A phenylalanine sits in a loop near the start of the target chain, its aromatic ring available to a binding partner. The target is RuvA from Spirochaetaceae, a subunit of the Holliday junction branch migration complex, and the binder was a 93-residue miniprotein. Nothing described here was measured: every structure and every effect on binding was predicted.

Target sequence: MFHSLTGRISGHQFPFLFLETGGIEWELEVSAATFQASLAAERSEPVRLLVYLQTREDLLKLFGFWTDSERQAFLQLITVPGIGPRQALKILSGTTVTQLTQFLEEEDLSSLTRIPGLGTKTAQKMILQLKGHLVREEPSGKASSPAPAGPLEELATALVDMGYDKGAVRKVLDRLYGELKSLSPPDGESSRKGSASAVTDQQEQELFRRAIRELSS

Starting binder: SNHYYRRMDGMTRRERIIQIILILEDIYDWYAEDANDPDYELTAEQMATLLRNLGVSEEDIEDFFEELEKHLGEMPPDRPVNKRQLESLLRSL

Predicted starting complex, target first:
């Protein structure tokens, strides 16, 4: 069955993106995070999207994923009675894979039911079906969940959650941040560490866009 | 009508808030699709999470909620907001 498609992004219309491969334009329904990643990617570069093909008697529907982590979470979600592929994307769009795993591990029904599109009965079924059966991210030595300290840490976490190598992500972000700072007018006094949050939203989006481009090459 | 996400650079604060409302209309339409319910509600916390996952900056999210609070009153995390209320804010800008 289809595992991935490689091609050029030819269009966006939330929650769909369109990928052209060999003269065929594929319509893929995607999560918010995958949609955002596809907007940030260089349009002239080919991309590889992971896919899931839903087959029904008279319907073929394609779902797309930017990362393997997201696809794996999706496949686990659709094993739960009452969660179909579209519902799984809505759940994944209203949280993160990391948070979802944590809510299930802790049996945090309150947090699960705050995810849009996820009712109490379905959340209870998720806990029953998925707790103890999810593939956990292996902690390196001892699990520690460092809180994001600043904008680069949030970007790094997002890119790692998308499936990119942590070391490569850090290296790329540090270099790109240095390049961006050298182009900006010097501020001079962001001297103390508290100024680390001085990255503008425009700079953050540009860093994210460039980082995805380099990590996807 | 589906190109709102490409126009955030160089926008004024007011223009960015308008773009967030248009993004939210797409989100509301997606979540309500099975119910076809224009009264579908998301809470303030849910809207913020979805906007964040779509790459909207924390500053722009905060600016949007500041204007929403001015328009509708107190905005605790669990306050439900429907599409009509977003449209009402849009008309006031």
């Amino acid at each position: 069955m289809f595992h991935s498609l490689t091609g050029r992004i030819s269009g966006h219309q939330f929650p769909f993106l369109f990928l052209e491969t060999g003269g065929i334009e594929w319509e893929l329904e995607v999560s918010a995070a995958t949609f955002q990643a596809s907007l940030a990617a260089e349009r002239s570069e080919p991309v590889r999207l992971l896919v899931y093909l839903q087959t029904r008697e008279d319907l073929l529907k394609l779902f797309g994923f930017w990362t393997d982590s997201e696809r794996q979470a999706f496949l686990q979600l659709i094993t739960v009675p009452g969660i179909g592929p579209r519902q799984a994307l809505k759940i994944l769009s209203g949280t993160t894979v990391t948070q979802l795993t944590q809510f299930l591990e802790e049996e945090d029904l309150s947090s699960l039911t705050r995810i849009p599109g996820l009712g109490t009965k379905t959340a209870q079924k998720m806990i029953l079906q998925l707790k103890g059966h999810l593939v956990r991210e292996e902690p390196s030595g001892k699990a520690s969940s460092p809180a994001p300290a600043g904008p680069l840490e949030e970007l790094a976490t997002a890119l790692v959650d998308m499936g990119y190598d942590k070391g490569a992500v850090r290296k790329v972000l540090d270099r790109l941040y240095g390049e961006l700072k050298s182009l900006s007018p010097p501020d001079g006094e962001s001297s103390r560490k508290g100024s680390a949050s001085a990255v503008t939203d425009q700079q953050e989006q540009e860093l994210f866009r460039r980082a995805i481009r380099e990590l996807s090459s | 009508s589906n190109h709102y996400y490409r126009r955030m650079d160089g926008m004024t604060r007011r223009e960015r808030i308008i773009q967030i409302i248009l993004i939210l209309e797409d989100i509301y339409d997606w979540y309500a699709e099975d119910a076809n319910d224009p009264d579908y509600e998301l809470t303030a916390e849910q809207m913020a999470t979805l906007l964040r996952n779509l790459g909207v900056s924390e500053e722009d999210i905060e600016d949007f909620f500041e204007e929403l609070e001015k328009h509708l009153g107190e905005m605790p995390p669990d306050r439900p907001v429907n599409k009509r209320q977003l449209e009402s804010l849009l008309r006031s800008l």

That phenylalanine, the target's Phe14, lay against binder residues Ile27, Trp30 and Leu54. Nearby, the binder's Tyr31, Gln46 and Asn53 formed hydrogen bonds to the target backbone. Each round made substitutions in the parent sequence, meaning the best design so far, and was judged against it.

## Round 1: Positions 2, 59 and 82

For binding to the target, N2P, E59S and N82T together were predicted to be inconsequential. The binder's Asn2 had only grazed target His12 and Gln13, and Pro2 made no lasting contact. Position 82 stayed clear of the target with either residue. Serine at 59, in the binder's third helix, removed a negative charge near target Asp201, but relieving that apparent repulsion brought no net gain. The parent sequence was kept.

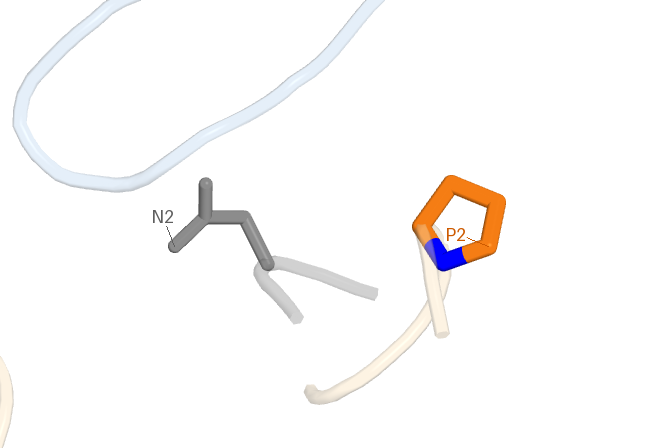
N2P, with the old binder laid onto the new pose, the old side chain gray and the new one orange; target residues, blue in these close-ups, are too distant to be drawn. Dashes in these pictures mark polar contacts in a single prediction; the text goes by what most predictions agree on, which may be fewer bonds.

## Round 2: Positions 54, 57 and 59

When L54I, S57N and E59A were modeled, the complex was essentially unaffected. Like leucine, Ile54 in the binder's second helix nestled against target Phe14, Ala32 and Phe35, suggesting that this nonpolar patch accepted either branching pattern. Ser57 had brushed target Asp201, whereas neither Asn57 nor Ala59 engaged the target. None of these was carried forward.

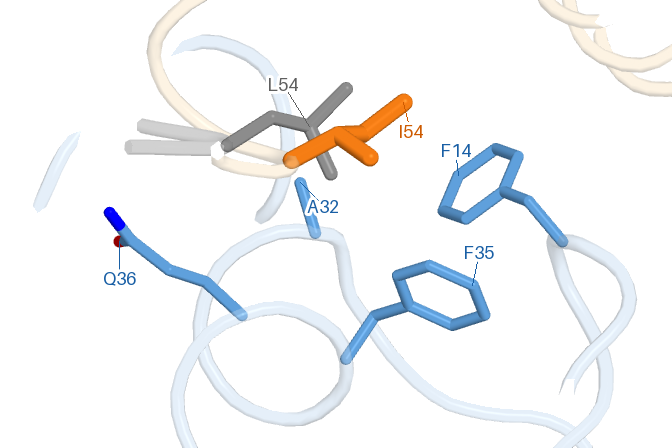
L54I beside target Phe14, Ala32, Phe35 and Gln36.

## Round 3: Positions 45, 46 and 54

With E45Q, Q46E and L54M installed, the design was predicted to be an inferior binder. Met54 kept leucine's partners, and position 45 still only skimmed target Arg114. Glu46 remained against target Pro116 but lost the hydrogen bond from Gln46 to the Arg114 backbone. Glutamine's amide can donate a hydrogen bond and a carboxylate cannot, a plausible but unisolated cause of the decline. The parent sequence stood.

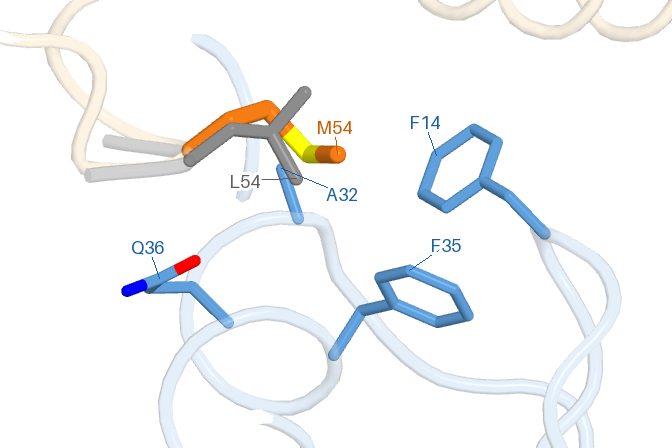
L54M with target Phe14, Ala32, Phe35 and Gln36.

## Round 4: Positions 5, 31 and 42

Y5S, Y31N and L42Y were together predicted to be very harmful to binding. The variant could not be placed reliably on the target, so only the old contacts offered clues. The binder's Tyr5 had covered target Phe35 and Leu39, while Tyr31 had rested on target Lys90 and Pro116 and hydrogen-bonded to the Lys90 backbone. Small polar residues probably could not replace those rings, although enlarging the peripheral Leu42 may also have mattered. The set was discarded.

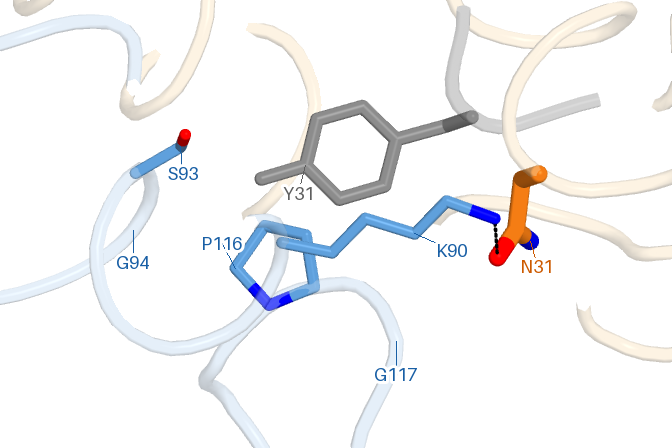
Y31N near target Lys90, Ser93, Gly94, Pro116 and Gly117.

## Round 5: Positions 9 and 54

When D9Y and L54N were modeled, the complex was severely destabilized, and no trustworthy binding arrangement emerged. The binder's Asp9 had scarcely reached target Gln202, making Leu54 the likelier source of trouble. Isoleucine and methionine had both preserved its contacts, whereas asparagine would bring a polar amide to a patch offering little to replace the water it shed. The parent sequence was retained.

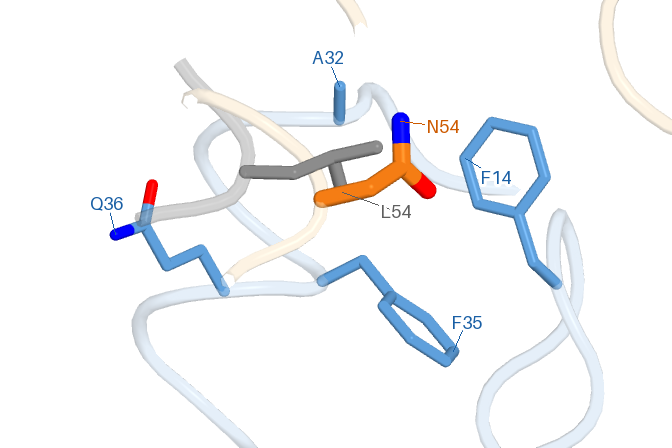
L54N with target Phe14, Ala32, Phe35 and Gln36.

## Round 6: Positions 26, 33 and 40

With D26T, E33Q and Y40E installed, the design was expected to bind less well. Thr26 leaned on target Phe14, which Asp26 had only grazed, and Gln33 just reached target Arg86. Glu40 gave up the faint contact between Tyr40 and target Gly117. These small changes did not explain the decline, and the variant was dropped.

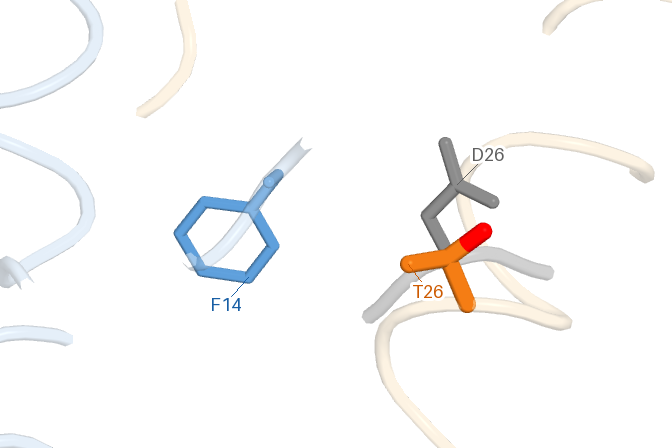
D26T next to target Phe14.

## Round 7: Positions 27, 33 and 59

The combination of I27V, E33W and E59R made no appreciable difference to predicted binding. Val27, in the binder's first helix, still met target Phe14 despite being a carbon smaller. Trp33 merely brushed target Arg86, and Arg59 formed no stable pair with target Asp201, despite their opposite charges. The binder's Tyr40 gained a hydrogen bond to the backbone of target Gly117, without net benefit. The parent sequence stayed.

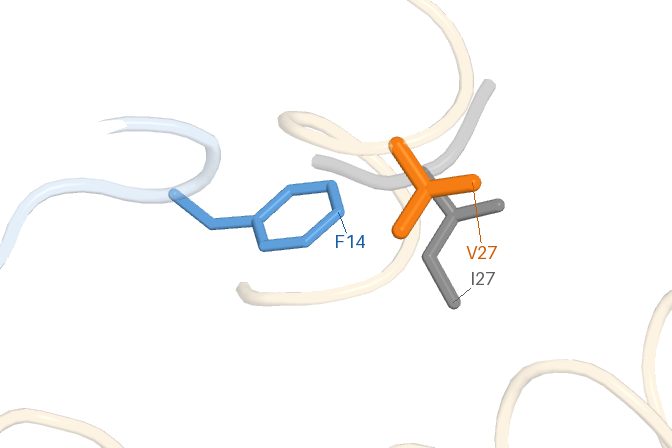
I27V next to target Phe14.

## Round 8: Positions 45 and 46

When E45Q and Q46T were modeled, the complex was strongly destabilized. Gln45 lost its slight contact with target Arg114. Thr46 still touched target Pro116 but made no hydrogen bond to the Arg114 backbone, presumably being too short. Both replacements of Gln46 had thus lost this bond and fared poorly. Both came with E45Q, however, so removal of that negative charge could share the blame. Neither substitution was kept.

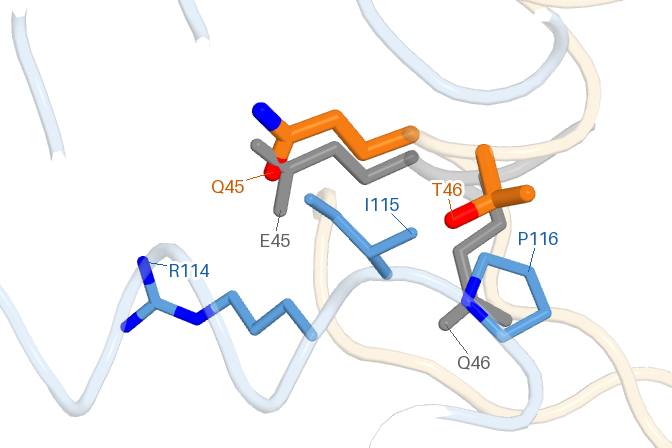
Q46T and E45Q by target Arg114, Ile115 and Pro116.

## Round 9: Positions 27 and 34

With I27M and D34Y installed, the design was predicted to be a weaker binder. Met27 still lay against target Phe14, but the binder's Leu54 lost touch with target Phe35, perhaps because the longer side chain disturbed their shared cluster. Tyr34 also gave up the marginal contact of Asp34 with the positively charged target Arg86. Either could have mattered, and the parent sequence remained.

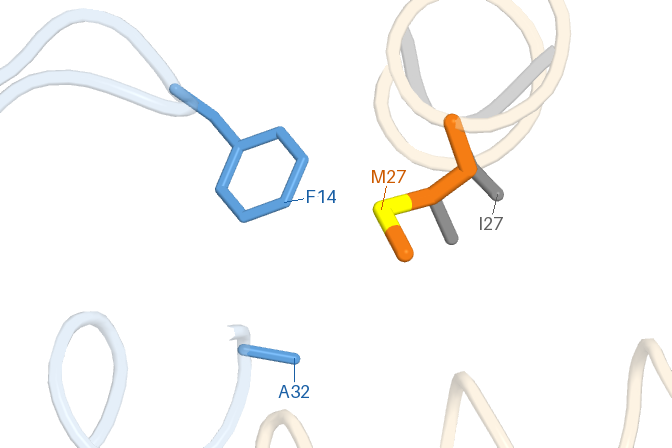
I27M with target Phe14 and Ala32.

## Round 10: Positions 56 and 59

For predicted binding, V56A and E59D were of no real consequence. Binder position 56 had no persistent target contact before or after, and the shorter Asp59 no longer approached target Asp201. Serine, alanine, arginine and aspartate at 59 had all appeared in neutral variants, suggesting that this position contributed little. The pair was not adopted.

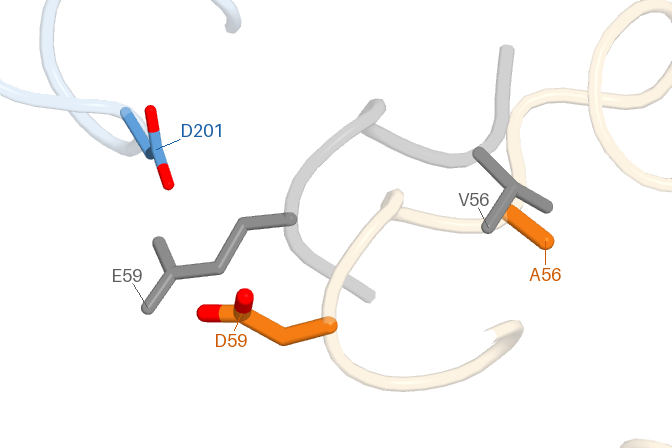
E59D and V56A, shown with target Asp201.

## Round 11: Positions 26, 31 and 53

When D26S, Y31S and N53V were modeled, the complex was greatly destabilized and had no dependable geometry. The binder's Asp26 had been peripheral, but Asn53 had hydrogen-bonded to the backbone of target Ser93 and Thr95, which a valine side chain cannot do. Tyr31 was again exchanged for something small, as in round 4. Either loss might have sufficed, and the set was rejected.

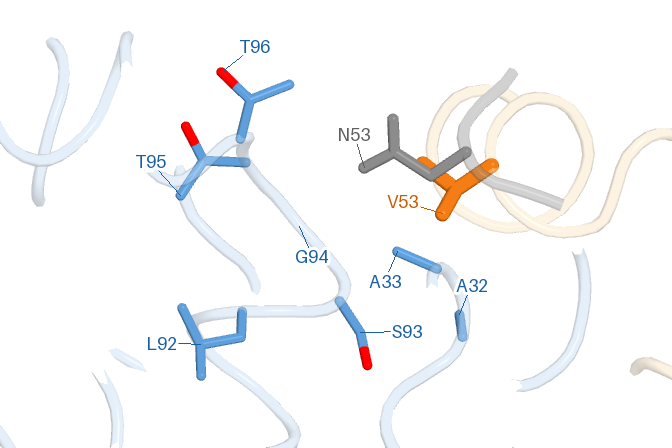
N53V among target Ala32, Ala33 and Leu92 through Thr96.

## Round 12: Positions 27 and 49

With I27V and T49V installed, the design was predicted to be a superior binder. Val27 maintained the contact with target Phe14. In the binder's second helix, Thr49 had hardly met target Gly94, whereas Val49 settled against it. Glycine leaves the backbone exposed, and exchanging threonine's hydroxyl for a methyl probably suited that flat surface. Since I27V had appeared in a neutral variant, T49V was the likelier contributor, though it was not tested alone. This design became the parent sequence.

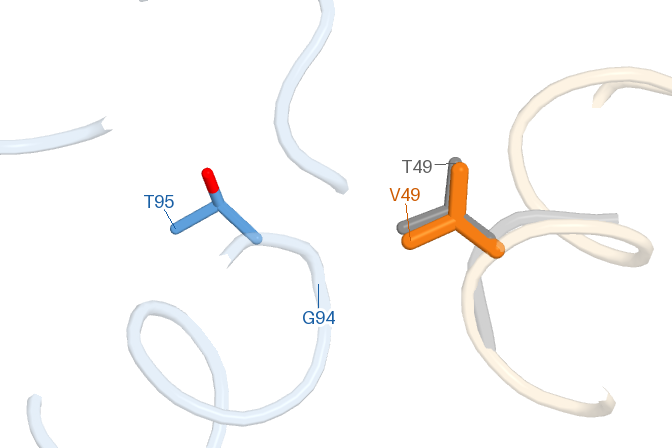
T49V beside target Gly94 and Thr95.

## Round 13: Positions 6, 19 and 53

For binding to the target, R6G, Q19N and N53Q together were predicted to be beneficial. Binder positions 6 and 19 had no sustained target contact in either the parent sequence or the variant. Gln53 kept asparagine's hydrogen bonds to the backbone of target Ser93 and Thr95 and added one to that of Leu92, plausibly through its longer reach. The binder also shifted, and its Asp26 came away from target Phe14, so the gain could not be assigned to Gln53 alone. All three substitutions entered the parent sequence.

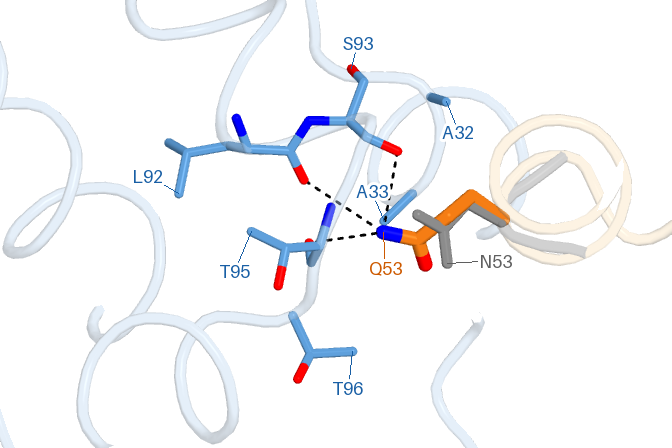
N53Q, with the old binder laid onto the new pose, among target Ala32, Ala33, Leu92, Ser93, Thr95 and Thr96.

## Round 14: Positions 53 and 77

When Q53Y and P77W were modeled, the complex was sharply destabilized. Tyr53 spread across target Ala32 and Ser93 through Thr96 and bonded to the Thr96 backbone, but forfeited glutamine's hydrogen bonds. The binder's Pro77 had rested on target Ala158 and Phe208, while Trp77 found no stable partner. The binder moved, pulling its Leu54 off target Phe35, and new salt bridges from its Glu33 and Asp34 to target Arg86 evidently did not compensate. The parent sequence was unchanged.

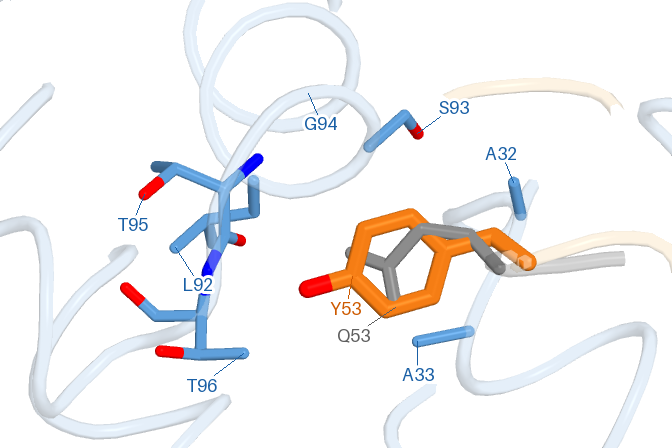
Q53Y among target Ala32, Ala33 and Leu92 through Thr96.

## Round 15: Positions 33 and 42

With E33P and L42F installed, the design was expected to be an equivalent binder. Position 33 stayed off the target. The binder's Phe42 lay against target Pro116, which Leu42 had only skimmed, and its Leu50 gained contact there too. Aromatic rings often pair well with proline, but the extra contact yielded no clear advantage, and neither substitution was kept.

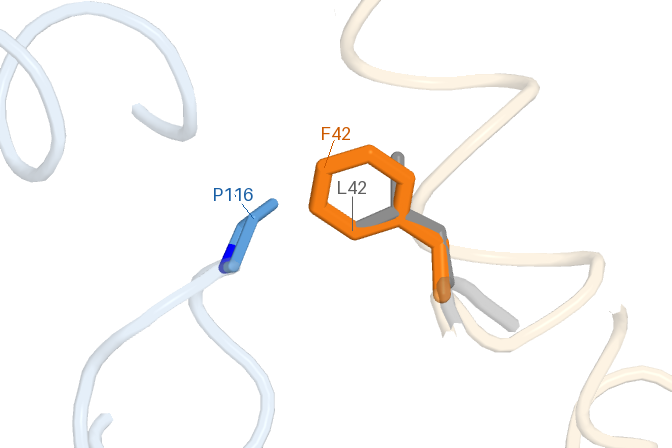
L42F next to target Pro116.

## What the target wants from a binder

The best design came from round 13. It carried R6G, Q19N, I27V, T49V and N53Q, and was predicted to bind better than the starting binder, with a confidently modeled interface.

Final binder: SNHYYGRMDGMTRRERIINIILILEDVYDWYAEDANDPDYELTAEQMAVLLRQLGVSEEDIEDFFEELEKHLGEMPPDRPVNKRQLESLLRSL

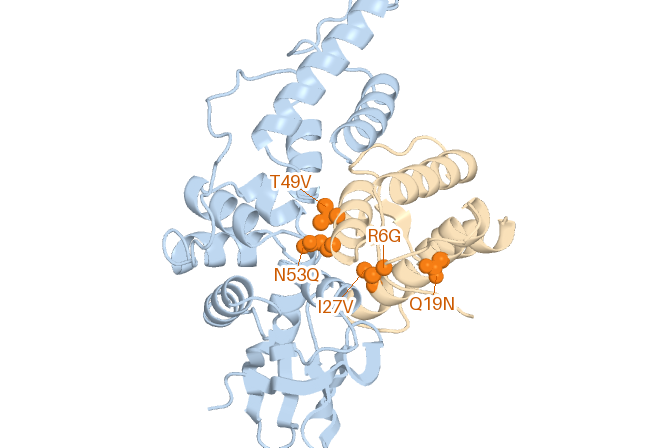
The whole final complex, with the target pale blue, the binder pale orange and side chains that differ from the start as orange spheres.

The predictions favored nonpolar cover for the target's Phe14 and Phe35: valine or isoleucine at binder position 27, leucine or isoleucine at 54, and tyrosine at 5. The binder's Trp30, never varied, spanned target Phe14, Pro15, Leu89, Lys90 and Ser93 and hydrogen-bonded to Glu29. Valine at 49 appeared to suit target Gly94 and also met Met162.

They likewise favored side chains that could bond to the target's backbone: Tyr31 for Lys90, Gln46 for Arg114, and Gln53 for Leu92, Ser93 and Thr95. Further support in the final model came from the binder's Pro77 against target Ala158 and Phe208, Arg52 against target Tyr164, and salt bridges from Glu45 and Glu62 to target Arg114 and Arg213, respectively.

Although substitutions were always tested in groups, the predictions argued against shrinking Tyr31, making position 54 polar, lengthening 27, or giving up the amides at 46 and 53. Changing the charge at 59 or adding bulk at the rim brought no predicted gain.